Changes in a Minibinder Against Dihydropteridine Reductase

The target is dihydropteridine reductase from Endopterygota, and the binder is a minibinder of 82 residues.

Target sequence: MSAGRVVIYGGKGALGSACVDHFKANNYWVGSIDLTENEKADVSIVVPRDASWVEQEETVVSKVGESLAGEKLDAVICVAGGWAGGNAKKDLAKNADLMWKQSVLTSAISAAVAAQHLKAGGLLALTGAKPALEGTPGMIGYGMAKAAVHQLTRSLGAEKSGLPAGSLAVSILPVTLDTPMNRKWMPDADFGTWTPLTEVAGLFLKWTQDQERPKTGSLLQLITTNGITQLIAAE

Starting binder sequence: LVEFLRELFENAEDEEEYKAVIEQIMEIMQELAQEIRESGDPEAKEELKELMDIMEEVGPHIEGMDGFFYSVYEFFKDVLNR

In silico complex, binder last:
């Protein structure tokens, strides 16, 4: 008998894979939502690339519901996203549109899953970015989308957001995560300032279990120094 | 060399081809970063800037690697600003 049920939107990425591993190691039923199959998850929902975003939302919400067989989720965790560099001189509208789709619309679909399938008092976790608390002149489209995720989180934490009663809606705002790919290509960086993937997955598990929960609607900066990660709420 | 890598990027048609372009670019960027740290070579700095421009254009073609691209951008920007 499982400890509960969670879905990870973006389960194939570095953080998503770490979250799948961590929740499964703690006896959770884990659903993965991504562009490709996730063999480690108990259920894998593959999103068709060429479907409209409305169709993607309908498919994901429906397939999550079918997989639950009348049960409810303890958490919905969205770690999907994309990146585009560039300032105002280079393809800003194109980059903004793409970043909106990859970060904001994936977060919106995660919220729709939570509205329909999250238990009362469950967790909805989204992923922002600490740099997007300020201007990002070298990656404007990226910064716009992440700021929109921050606004979405605050909206979802307000009364009458459409989430189940007592839901916690929260965003983590990382700077740099400690991933194998980052280590491979930046071996001379100071790894003590990179946030471990297991630290982040551990936070999601704690919050899923009603432990040390932040205030709903919070944006939580992940600041790591000398290997120690602090959570600092953004105002 | 930069023009060759830009042509490889422009001819890429799927995610795996874009990832192969990333690997070639990253290998060269690491070598340039070491050269810049050791000697401050202004030609190495110019080549690094050009490769970072290609990486900015590659990023949008690959979903789920936003943390990597962000980290690369910030790390090599610091190398250029030494």

The structures and the rankings described here are all computed estimates, not measurements, and only experiments could confirm them.

The first variant was Y73D, which put a short acidic side chain in place of a large aromatic one in helix 4 of the binder. It ranked level with the starting design, which therefore stayed the reference. Y73 had packed against the target's W83, G138 and M139, whereas D73 kept only W83. Two contacts elsewhere also went: the salt bridge from the binder's D66 to the target's K146, and the packing of the binder's Y70 on V175. The contacts do not explain why these losses left the ranking unmoved.

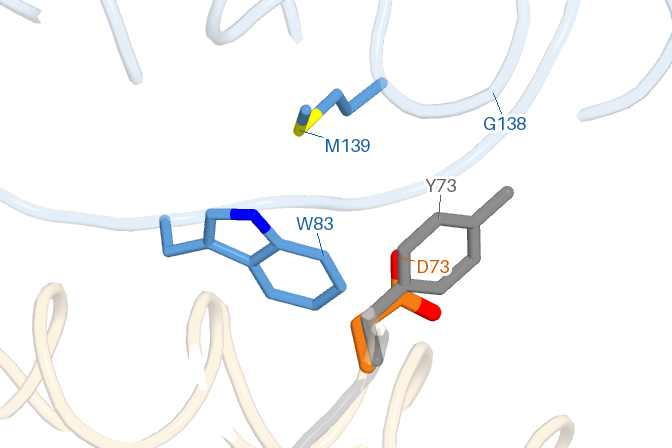
Y73D, with the old side chain in gray, the new one in orange and the target's W83, G138 and M139 in blue. Each close-up shows one of several predicted models, with close polar atoms joined by dashes; only those that persist from model to model count as bonds in the text.

Next came S71Y, also in helix 4, which replaced a small polar residue with a bulky aromatic one. This variant ranked far lower, and the reference was unchanged. S71 had packed on the target's M186. For Y71 the model gave no placement that could be trusted, so its contacts cannot be read. A likely reason is size: the space that held a serine may not have admitted a tyrosine ring.

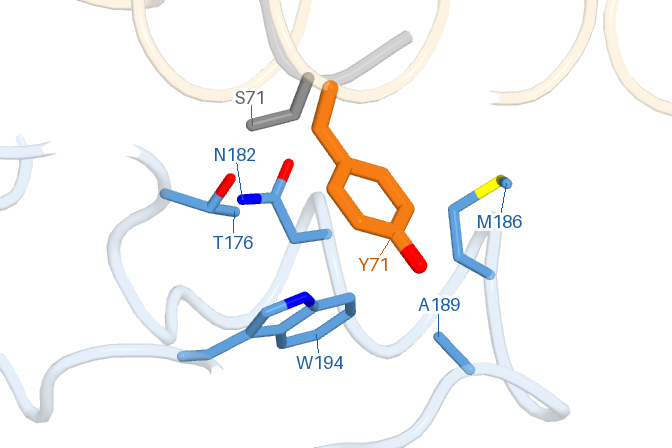
S71Y beside the target's T176, N182, M186, A189 and W194.

F69A trimmed another helix 4 side chain from an aromatic ring to a single methyl group. It ranked far lower than the reference, which again stayed in place. F69 had packed on the target's W83, an aromatic surface. The modelled position of A69 was too uncertain to interpret, but alanine is probably too small to replace the contact that phenylalanine made there.

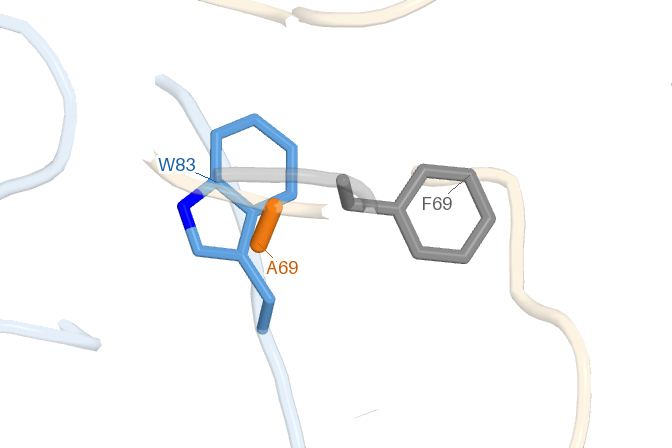
F69A laid onto the earlier design's pose, with the target's W83.

E27K reversed a charge in helix 2 of the binder, from negative to positive. The variant ranked far higher and became the new reference. Both E27 and K27 packed on the target's W185, so the contact itself was not new. Lysine offers a long, partly greasy chain with a positive charge, and such a group is often favorable beside an aromatic ring, which may be why it was predicted to suit W185 better. A hydrogen bond between the backbones of the binder's E56 and the target's G85 also appeared.

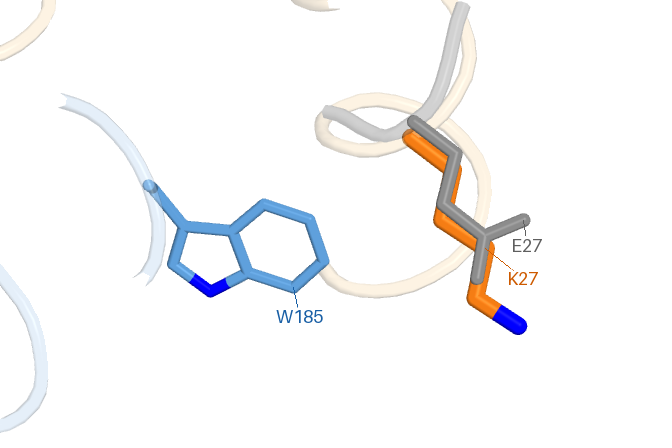
E27K beside the target's W185.

The same position was then changed again in K27M, which kept a long side chain but removed its charge. It ranked lower, though not drastically so, and K27 was retained. M27 still packed on the target's W185, which suggests that the lysine's charge contributed something beyond its length. Other contacts shifted as well. The binder lost its E56 backbone bond to G85, a backbone hydrogen bond from P60 to Q102 and the D66 salt bridge to K146, while E63 gained a hydrogen bond to Q102, S71 gained one to N182, and F68 packed on M186. The effect cannot be pinned on residue 27 alone.

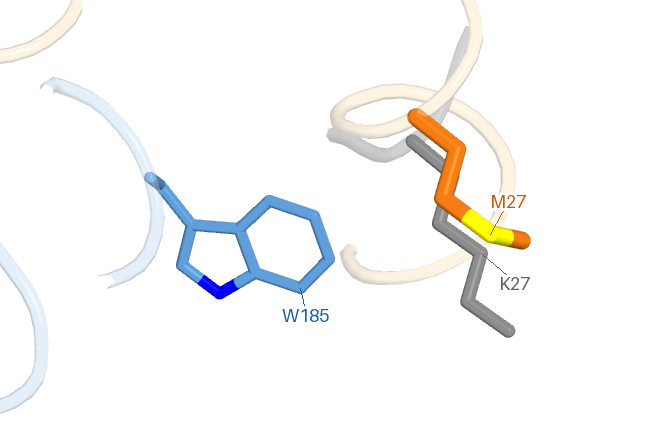
K27M beside the target's W185.

E23H, one turn earlier in helix 2, exchanged an acidic side chain for a ring that is mostly neutral. The result ranked far lower, so E23 stayed. In the reference, E23 formed a salt bridge with the target's K184 and packed on W185; H23 kept only the packing. Losing a negative partner for a lysine is the plainest explanation. The binder's E57 also lost a salt bridge to K90, and the backbone bonds from E56 to G85 and from P60 to Q102 disappeared.

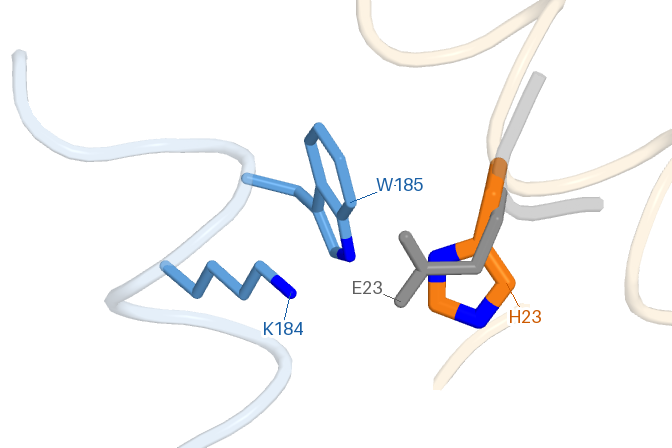
E23H beside the target's K184 and W185.

In helix 3, E56T replaced a long acidic side chain with a shorter, branched one bearing a hydroxyl. This variant ranked lower, and the reference kept its glutamate. Both residues packed on the target's W83 and G85, but T56 no longer made the backbone-to-backbone hydrogen bond with G85, and the binder's P60 lost its backbone bond to Q102. The branched threonine may have fitted this close backbone approach poorly.

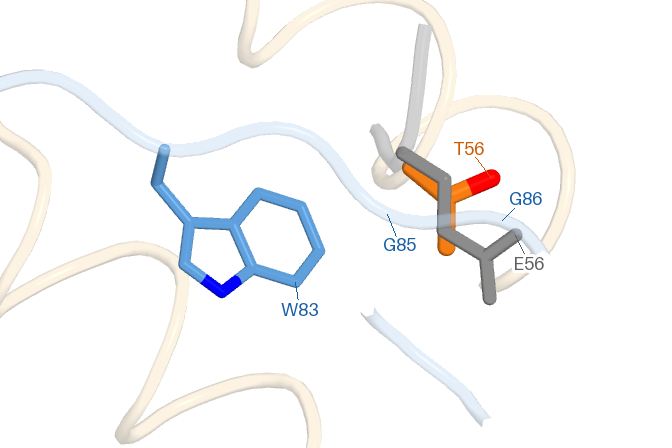
E56T beside the target's W83, G85 and G86.

E63N lay in the loop before helix 4 and swapped an acid for a shorter, neutral amide. It ranked lower than the reference, which was not replaced. Packing on the target's L35 and Q102 survived the change, but the salt bridge between E63 and the target's R49 did not. Asparagine carries no charge to pair with arginine, which probably accounts for the drop.

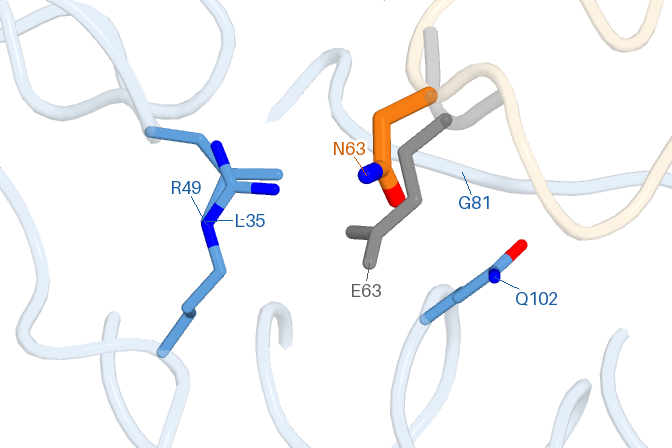
E63N beside the target's L35, R49, G81 and Q102.

F69V returned to the helix 4 position that faces the target's W83, this time with a mid-sized, non-aromatic side chain. The variant ranked far lower, and F69 remained in the reference. V69 still touched W83, so contact alone was not enough; a smaller, ringless side chain probably covers the tryptophan less well. Nearby, the binder's F68 gained packing on M186 and Y70 on W83, while Y73 lost M139. These gains did not make up for the change.

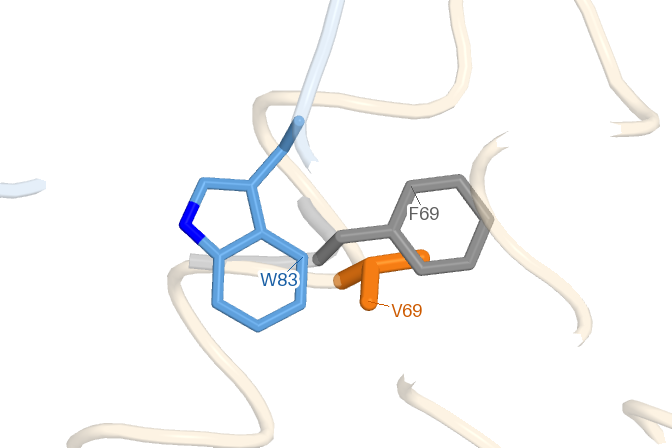
F69V beside the target's W83.

M26F, in helix 2, replaced a flexible hydrophobic side chain with a rigid aromatic one. Its rank was far below that of the reference, and M26 was kept. M26 had packed on the target's W185, but the model could not place F26 reliably. The broader, stiffer ring may have been harder to accommodate, though without a trustworthy position this remains a tentative reading.

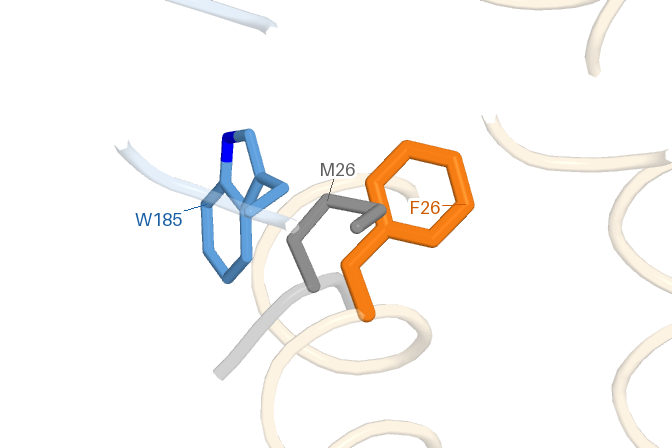
M26F beside the target's W185.

E56S brought another hydroxyl residue to position 56 in helix 3, smaller than threonine and without its branch. It ranked higher than the reference and took its place. S56 packed on the target's W83 and G85 and, unlike T56, kept the backbone hydrogen bond to G85. Both replacements removed the negative charge, so that alone cannot explain the gain; serine's small size is the likelier reason. The binder's P60 also gained packing on M99.

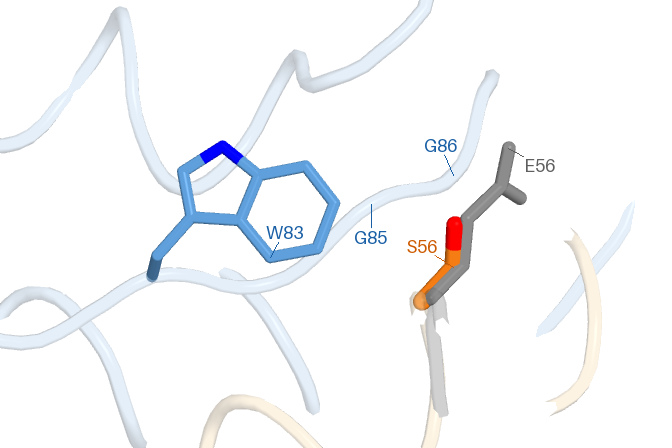
E56S beside the target's W83, G85 and G86.

G67N, near the start of helix 4, added a polar side chain where there had been none. The variant ranked higher and was carried forward as the reference. G67 had made no steady contact with the target. The side chain of N67 formed hydrogen bonds to the backbone of V175 and L177 and another to N182, and it packed on T176 and L177. An amide can both give and accept hydrogen bonds, which probably suits this polar patch. The binder's S71 also came to pack on T176.

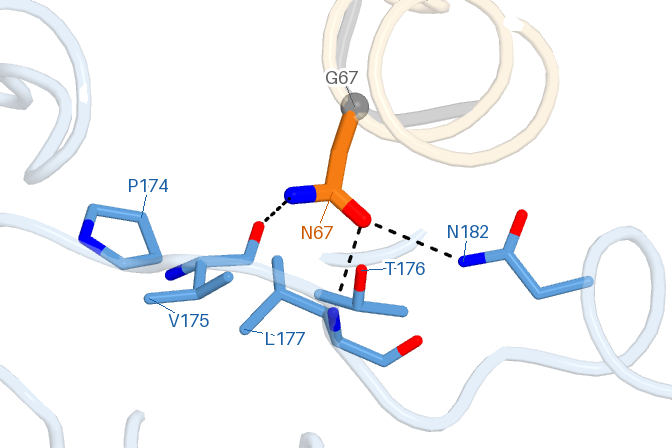
G67N beside the target's P174, V175, T176, L177 and N182.

D66R, the neighboring position in helix 4, turned a negative side chain into a longer positive one. It ranked far lower, and D66 was retained. D66 packed on the target's G81, G82 and W83 and formed a salt bridge with K146. R66 held that packing and gained a hydrogen bond to the backbone of V79, but its positive charge now sat close to K146, and repulsion between the two is the likely cost. The binder also lost packing of P60 on L98, the P60 backbone bond to Q102 and the G64 backbone bond to G81, while Y70 gained packing on W83.

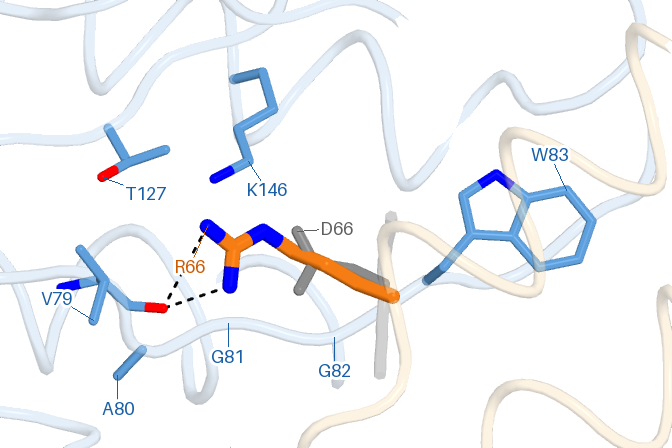
D66R beside the target's V79, A80, G81, G82, W83, T127 and K146.

F76Y, further along helix 4, added a hydroxyl group to an aromatic ring. It ranked about level with the reference, which was left as it was. F76 had made only slight contact with the target's W185 and M186. Y76 formed a hydrogen bond to the backbone of W185, but the side chain of the binder's Q30 lost its own bond to that same residue's backbone. One bond may simply have offset the other.

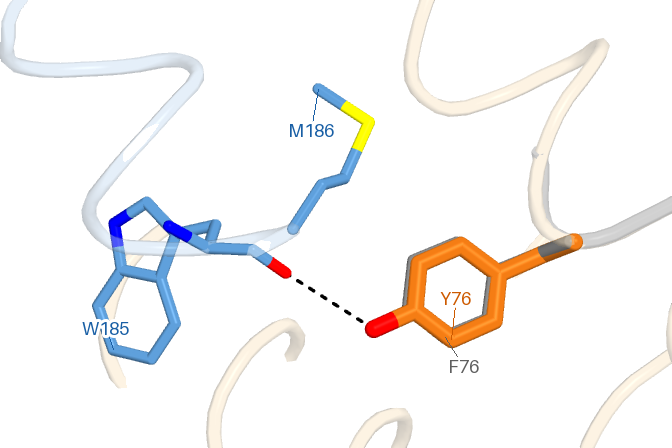
F76Y beside the target's W185 and M186.

F68Y made the same exchange, phenylalanine to tyrosine, at another helix 4 position. This one ranked far lower, and F68 stayed. Both side chains packed on the target's M181 and W185, while the binder's P60 lost its packing on L98. The added hydroxyl may be poorly suited to a largely hydrophobic contact, although the listed contacts show little that would account for so large a fall.

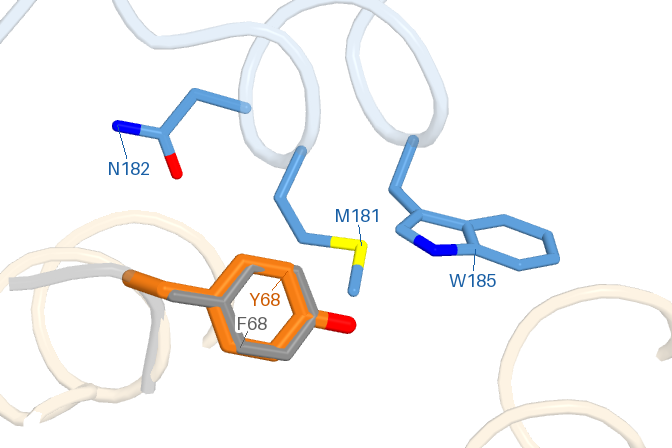
F68Y beside the target's M181, N182 and W185.

The best design overall was therefore the starting binder with E27K/E56S/G67N, and it ranked far higher than the start.

Best binder sequence: LVEFLRELFENAEDEEEYKAVIEQIMKIMQELAQEIRESGDPEAKEELKELMDIMSEVGPHIEGMDNFFYSVYEFFKDVLNR

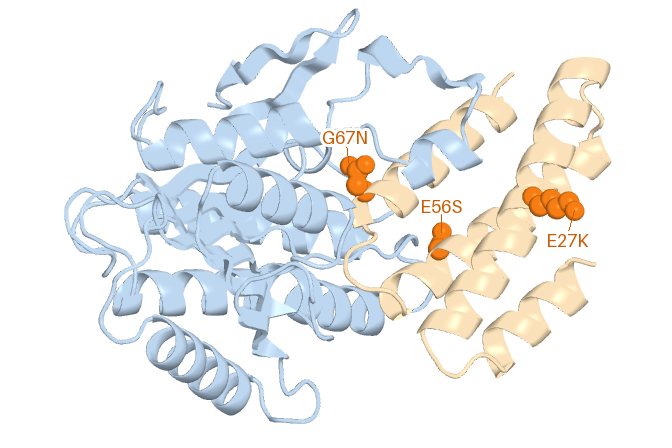
The whole complex, with the target in pale blue, the binder in pale orange and the side chains of K27, S56 and N67 as orange spheres.

Taken together, the predictions favor a binder that meets this target's aromatic and charged residues with matching chemistry. Against W83, position 69 favored phenylalanine over alanine or valine. Around W185, they favored methionine at 26, phenylalanine at 68 and lysine at 27, where both glutamate and methionine ranked lower. Acidic side chains did best where they paired with the target's basic residues: E23 with K184, E63 with R49 and D66 with K146. The D66 pairing is less certain, because Y73D lost it without falling in rank. Position 56 favored a small serine that kept the backbone bond to G85, and position 67 an asparagine reaching V175, L177 and N182. The changes to avoid are a bulky ring at 71, a positive charge at 66, and the loss of the acid at 23 or of the aromatic ring at 69. Positions 73 and 76 appeared more tolerant, though each was tested with only one replacement.